Changes to a minibinder against a Collinsella DUF3343 protein

A phenylalanine on one of the target's helices is the most distinctive residue of this site, presenting its ring beside a threonine and a methionine. Nearby lie short strands and a loop bearing acidic side chains. The target is a DUF3343 domain-containing protein from Collinsella, possibly one domain of it, and the binder is an 80-residue design with three helices. All structures and binding outcomes here are computed, and none is measured in the laboratory.

Target sequence: MGRERTERIVVSFSSTFDAMEAERLCQEAGVAGRIIPLPVEIDSECGLAWSMPTDDDAVLAAFNAATEGHLVPEGIHHLML

Starting binder: LSEKLRREFREFKEIEKELRRLRREINELRARGESSRELEEMEREFDYYRQRLHEVYQEIRENNPDLSLDDFKRIFKEMQ

In silico complex, binder last:
């Protein structure tokens, strides 16, 4: 697939630890996504974010289930990336 | 704790600090209606450091696949 801009769900974090933990938990649970550099549109203390596709309506629910009890995201953002 | 890992974490933290400074300055210039060469240079600098932060993160993860999250947390606190 080429480098088309698509709608992504982007999760911001208050610390790098939370971003790293989110990556670990999501990989273990099979939640689609990857760490990206924080988009300029998002003002956050942490320079890493978690990006997820939106073609699965359940992806945010899966993220929340995987991370519940381990971290609290700073914010949830919908961006064209 | 290796010297290389310590340097990588320190670099990561310094880049985060620089990104926060640049974001504040860029936002201040934009709020004043500045569309100067200075603003353009800062935006390029921000993009550079943002990509560099991601690269350093990937290097830490790739070079230390067995390092626990508790160890990462301890290291980050030490590097304040």
């Amino acid at each position: 697939m080429g480098r088309e801009r698509t709608e992504r769900i982007v999760v911001s974090f208050s610390s790098t630890f939370d971003a790293m933990e989110a990556e670990r938990l999501c990989q273990e649970a099979g939640v689609a996504g990857r760490i990206i550099p924080l988009p300029v549109e998002i003002d956050s203390e942490c320079g890493l974010a978690w990006s997820m596709p939106t073609d699965d309506d359940a992806v945010l629910a899966a993220f929340n289930a995987a991370t519940e009890g381990h971290l609290v995201p700073e914010g949830i953002h919908h961006l064209m990336l | 704790l290796s010297e290389k890992l310590r340097r990588e974490f320190r670099e990561f933290k310094e880049i985060e600090k620089e990104l926060r400074r640049l974001r504040r300055e860029i936002n201040e210039l934009r709020a004043r209606g500045e569309s100067s060469r200075e603003l353009e240079e800062m935006e390029r600098e921000f993009d550079y450091y943002r990509q560099r932060l991601h690269e350093v993160y990937q290097e830490i993860r790739e070079n230390n696949p067995d390092l626990s999250l508790d160890d990462f947390k301890r290291i980050f606190k030490e590097m304040q």

Each trial alters the template, meaning the best design so far, and is compared with it.

Trial 1 combines Ser35→Asp in a binder loop with Asp47→Asn in helix 2. The predicted effect is that binding gets much stronger. Position 35 makes no stable target contact in either form, while Asn47 gains a light touch on target Val40. Binder Arg23 now lies against target Ser44 and Glu45, and binder Phe46 moves from target Val40 to Leu38, although binder Glu16 and Arg20 lose hydrogen bonds to the target backbone. Removing a negative charge near the acidic loop may help, but neither change is tested alone. Both enter the template.

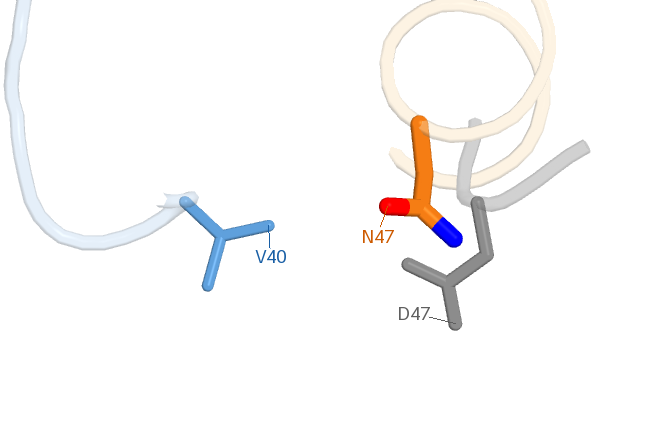
Asp47→Asn beside target Val40, with the old side chain in gray, the new one in orange and the target in blue. Each close-up shows one of several predicted models, with close polar atoms joined by dashes; the text follows the consensus of the predictions, so the two can differ.

Trial 2 makes Arg24→Asp and His54→Tyr. Per the model, the pair probably lowers affinity sharply. Binder Arg24 forms a salt bridge with target Glu45, which aspartate loses and might repel. Binder His54 hydrogen-bonds to the backbone of target Ile35 and rests against Ile35, Ile36, Pro37 and Leu48; the larger tyrosine loses the bond and reaches only Ile35 and Pro37. Either loss could explain the result, and the template stands.

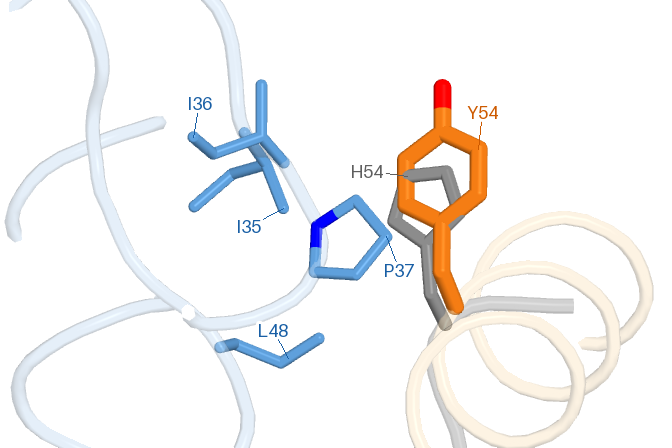
His54→Tyr with target Ile35, Ile36, Pro37 and Leu48.

Trial 3 makes the single change Phe76→His in helix 3. In terms of modelled binding, it makes the binder superior to the template. Both rings lie against target Phe17, and no contact is gained or lost. A smaller, more polar ring may suit this edge of the interface, but the contacts do not explain the gain. His76 is carried forward.

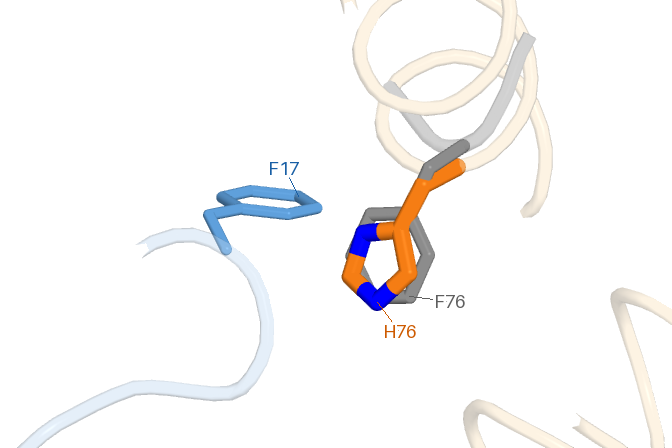
Phe76→His next to target Phe17.

Trial 4 introduces Phe46→Arg, Gln51→His and Glu59→Ile, all in helix 2. This variant is predicted to show stronger binding than the template. Arg46 trades the phenylalanine's contact with target Leu38 for a hydrogen bond to the Val40 backbone. His51 rests on target Pro37, which glutamine only grazes, and position 59 stays clear of the target. Binder Arg50 shifts onto target Leu38 and bonds to the Pro39 backbone, while binder Arg23 exchanges its bond to the target Ile42 backbone for a salt bridge with Glu45. Added positive charge and hydrogen-bond donors plausibly suit the acidic loop, though the credit cannot be divided. All three changes are kept.

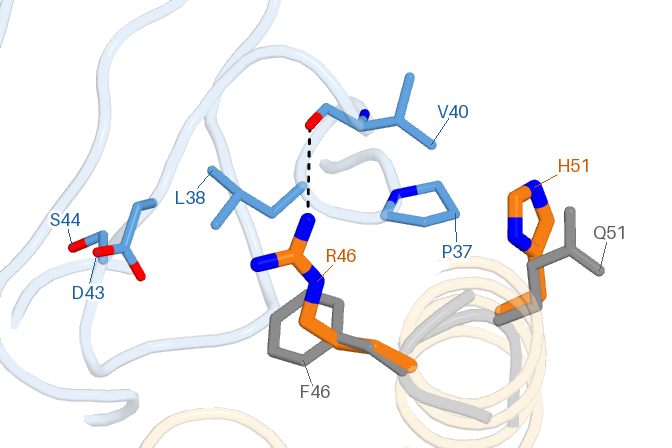
Phe46→Arg and Gln51→His with target Pro37, Leu38, Val40, Asp43 and Ser44.

Trial 5 makes Leu19→Asp, Asn47→Asp and Phe72→Glu. The variant is predicted to lose much of its affinity for the target. Binder Phe72 covers target Thr16, Phe17 and Met20, whereas glutamate retains only Met20 and forms a salt bridge with target Arg24. Asp19 sits close to target Glu45, and Asp47 has a looser hold on target Val40 than asparagine has. The binder shifts, and its Arg50 loses bonds to the backbone of target Pro39 and Ile42. Lost hydrophobic cover and added negative charge are both plausible causes. The template is retained.

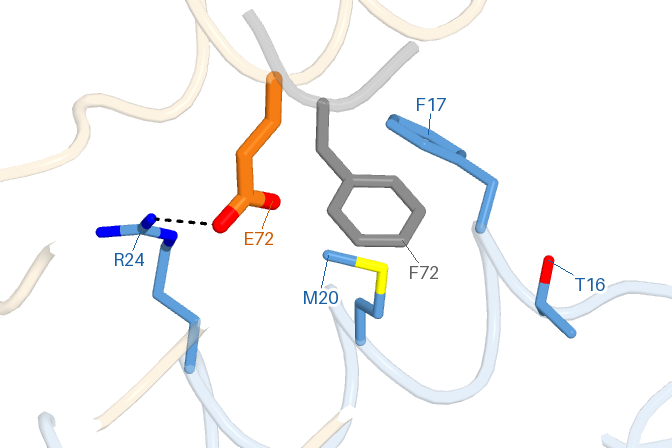
Phe72→Glu with target Thr16, Phe17, Met20 and Arg24.

Trial 6 combines Glu16→Leu, Leu19→Gly and Arg50→Ala. The expected effect is that binding gets weaker. Leu16 touches target Thr16 but cannot hydrogen-bond to it as glutamate does. Gly19 gives up a faint contact with target Gly47 and may destabilize helix 1. Ala50 cannot supply the arginine's bonds to the backbone of target Leu38, Pro39 and Ile42, and it only brushes the surface. The losses cannot be separated, and none of the changes is kept.

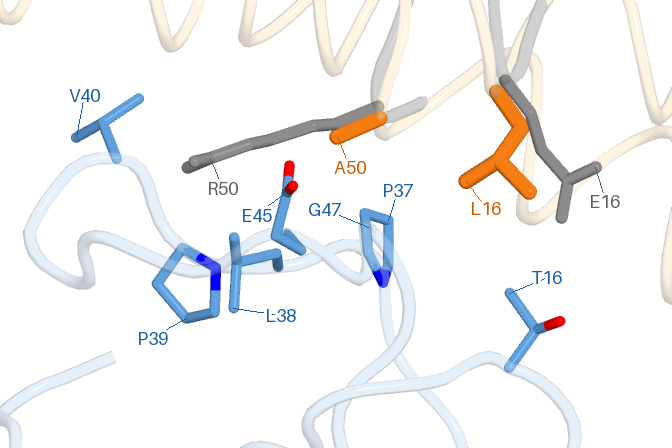
Arg50→Ala and Glu16→Leu with target Thr16, Pro37, Leu38, Pro39, Val40, Glu45 and Gly47.

Trial 7 makes Arg50→Leu, His54→Ile and Gln58→Leu. Per the model, these probably lower affinity for the target. Leu50 lies against target Leu38 and Gly47 without the arginine's backbone bonds. Ile54 keeps the histidine's hydrophobic neighbors but cannot bond to the backbone of target Ile35. Leu58 loses a slight contact with that isoleucine, and binder Tyr57 also parts from it. Nonpolar contact may be an incomplete substitute for hydrogen bonding along this strand. The template stands.

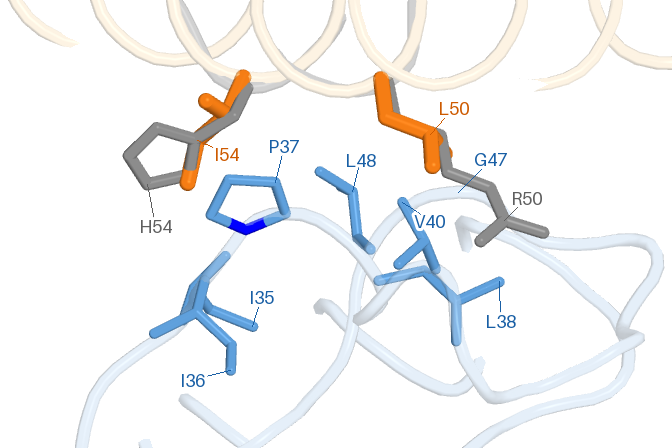
Arg50→Leu and His54→Ile with target Ile35, Ile36, Pro37, Leu38, Val40, Gly47 and Leu48.

Trial 8 pairs Glu16→Arg with Leu53→Tyr. In terms of computed binding, the pair leaves the binder on par with the template. Arg16 loses the hydrogen bond to target Thr16, but Tyr53 forms one while preserving the leucine's contacts with target Gly47 and Leu48. Binder Arg20 also gains a salt bridge with target Glu45. The gains may offset the loss, and the template is unchanged.

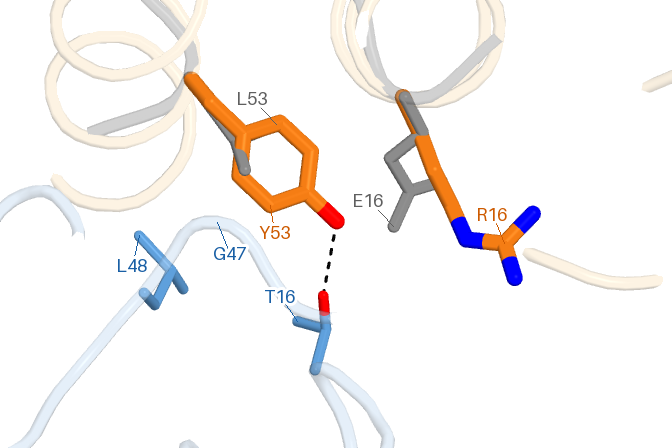
Leu53→Tyr and Glu16→Arg with target Thr16, Gly47 and Leu48.

Trial 9 introduces Arg20→Tyr, Arg23→Gln and Leu53→Met. This variant is predicted to bind about as well as the template. Tyr20 lies more fully against target Glu45 than arginine does. Gln23 replaces salt bridges to target Asp43 and Glu45 with hydrogen bonds to Asp43 and the Ser44 backbone, while binder Arg24 and Arg30 take over the pairing with Glu45 and Asp43. Met53 keeps target Gly47 and Leu48 and also reaches Thr16. Neighboring arginines thus appear able to substitute for one another. The changes are not adopted.

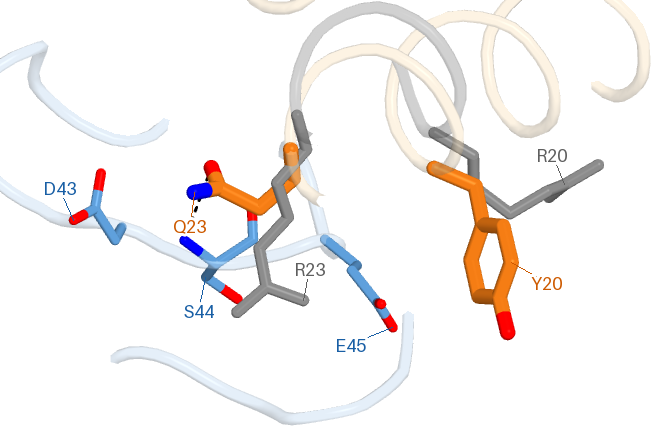
Arg23→Gln and Arg20→Tyr with target Asp43, Ser44 and Glu45.

Trial 10 makes Asp71→Glu and His76→Tyr. The variant is expected to keep the affinity of the template. Position 71 has no lasting target contact with either acid, and Tyr76 rests on target Phe17 as histidine does. Both rings carry a polar group that phenylalanine lacks, which might matter here, although the contacts do not distinguish them. The template keeps Asp71 and His76.

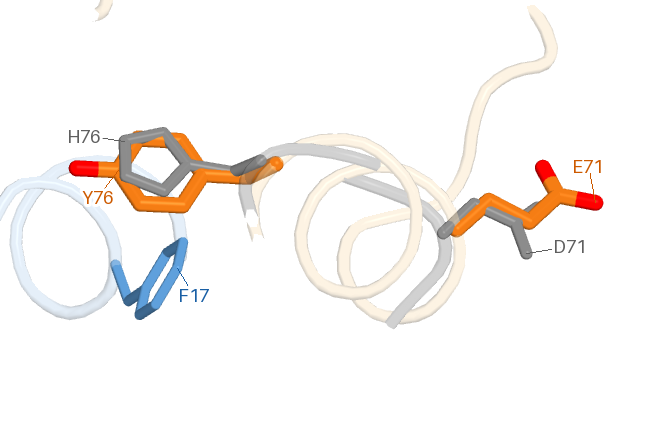
His76→Tyr and Asp71→Glu, shown with target Phe17.

Trial 11 combines Arg6→Met, Arg30→Lys and Arg61→Lys. The predicted effect is that binding gets neither stronger nor weaker. Binder positions 6 and 30 make no consistent target contact before or after. Lys61 preserves the salt bridge with target Glu23 but leaves target Met20, which binder Phe12 now touches. Keeping the charge pair may be sufficient, and the template stays as it is.

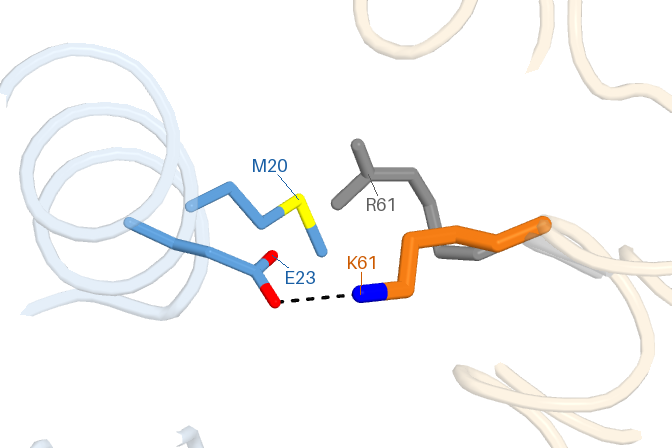
Arg61→Lys with target Met20 and Glu23.

Trial 12 makes Arg61→Lys alone. Per the model, it probably does not alter affinity for the target. Again the salt bridge with target Glu23 survives, and contact with target Met20 passes from position 61 to binder Phe12. Either long basic side chain seems to serve here. Arg61 remains in the template.

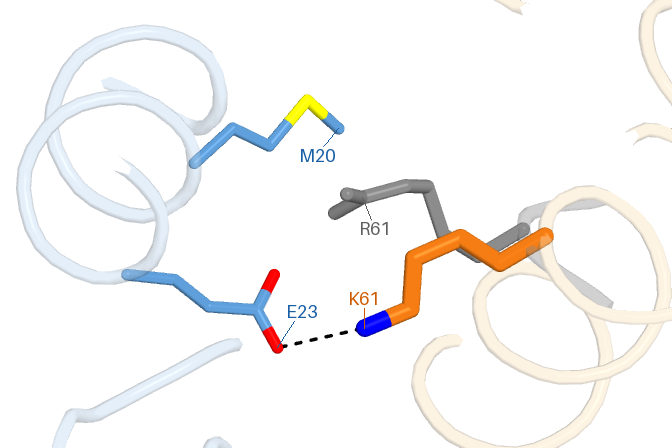
The single change Arg61→Lys beside target Met20 and Glu23.

Trial 13 makes Arg50→Leu alone. In terms of modelled binding, it leaves the binder on par with the template. The bonds to the backbone of target Leu38, Pro39 and Ile42 disappear, but leucine sits against Leu38 and Gly47, and binder Arg46 picks up a bond to Ile42. The Arg50 bonds therefore appear replaceable. This suggests that the decline in trial 7 involves His54→Ile or Gln58→Leu, by themselves or together with Leu50. The template keeps Arg50.

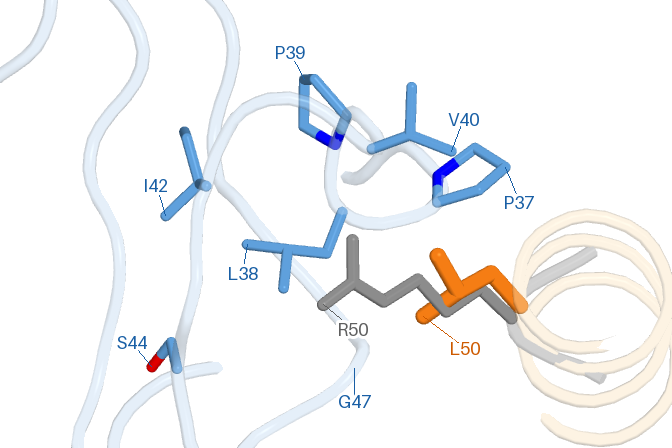
Arg50→Leu with target Pro37, Leu38, Pro39, Val40, Ile42, Ser44 and Gly47.

Trial 14 introduces Asn27→His, Arg50→Lys and Arg61→His. This variant is expected to show weaker binding than the template. His27 gains a hydrogen bond to target Asp43, which asparagine only grazes. Lys50 keeps the contact and backbone bond with target Leu38 but loses Pro39 and Ile42. The shorter, mostly neutral His61 loses both target Met20 and the salt bridge with Glu23. Since position 50 tolerates leucine and position 61 tolerates lysine, the broken salt bridge is the likeliest cause, though it is not isolated. The changes are discarded.

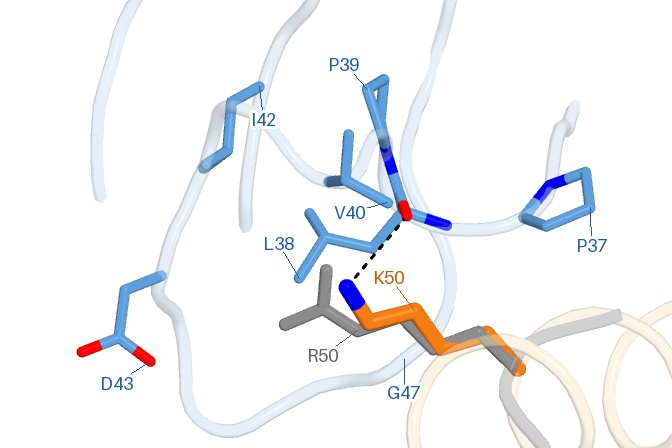
Arg50→Lys with target Pro37, Leu38, Pro39, Val40, Ile42, Asp43 and Gly47.

Trial 15 makes Leu1→Ser. The variant is predicted to keep the affinity of the template. Neither side chain engages the target from the binder's N terminus, which is consistent with the lack of effect. Leu1 is retained.

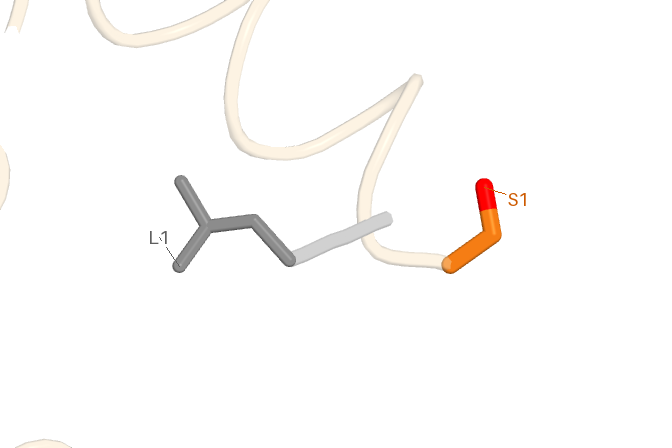
Leu1→Ser, with the old binder overlaid on the new pose and no target residue near enough to draw.

Trial 16 pairs Gln58→His with Lys73→Pro. The computed effect is that binding gets weaker. His58 loses the glutamine's light contact with target Ile35. Pro73 still touches target Phe17, as lysine does, but binder Phe72 loses that ring, His54 leaves target Leu48, and Arg61 leaves target Met20. Proline lacks a backbone hydrogen-bond donor and may distort helix 3, although a contribution from His58 cannot be excluded. The template stands.

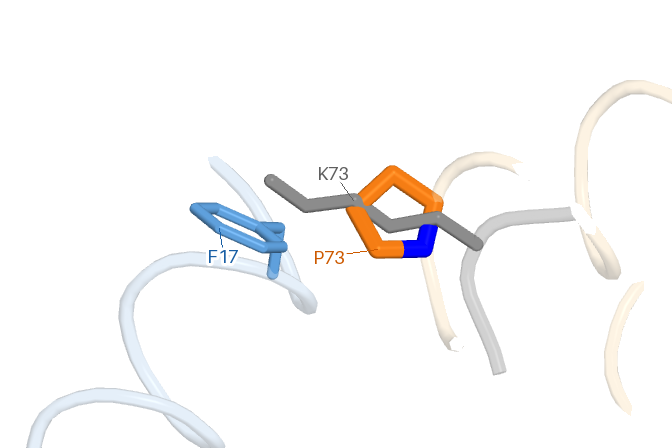
Lys73→Pro next to target Phe17.

The best design overall is the template from trial 4, carrying Ser35→Asp, Phe46→Arg, Asp47→Asn, Gln51→His, Glu59→Ile and Phe76→His. Its interface is modelled with confidence, and it is predicted to bind far better than the starting design.

Final binder: LSEKLRREFREFKEIEKELRRLRREINELRARGEDSRELEEMERERNYYRHRLHEVYQIIRENNPDLSLDDFKRIHKEMQ

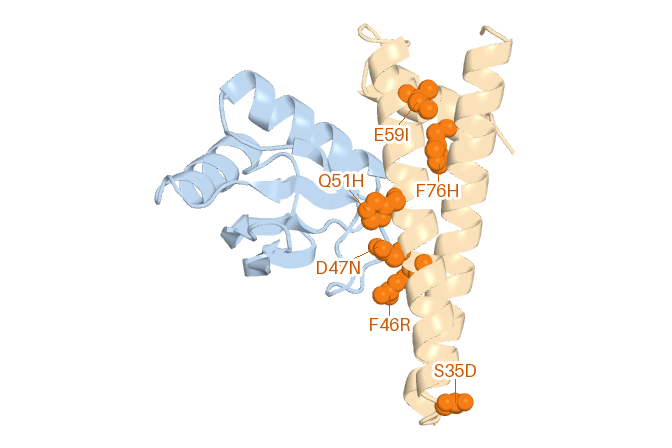
The final complex, with the target in pale blue, the binder in pale orange and side chains that differ from the start as orange spheres.

The predictions favor a binder that covers the target's hydrophobic helix face and offers positive charge and hydrogen-bond donors to its acidic loop. Around target Thr16, Phe17 and Met20, that means nonpolar cover from binder Leu69 and Phe72, with histidine or tyrosine at position 76. Target Glu23 pairs with binder Tyr57 and with arginine or lysine at position 61. Along the strands, binder His54 combines close contact with a bond to the target Ile35 backbone, His51 meets target Pro37, and position 53 accepts leucine, methionine or tyrosine over target Gly47 and Leu48. At the loop, the favored design has Arg46, neutral Asn47, arginine or leucine at position 50, and helix 1 arginines within reach of target Asp43 and Glu45.

The predictions disfavor designs with added acids facing that loop or replacing Phe72, tyrosine or isoleucine at position 54, histidine at position 61, a side chain as small as alanine at position 50, or glycine or proline in the contacting helices. Each of these appears only alongside other changes, so the individual penalties remain inferences.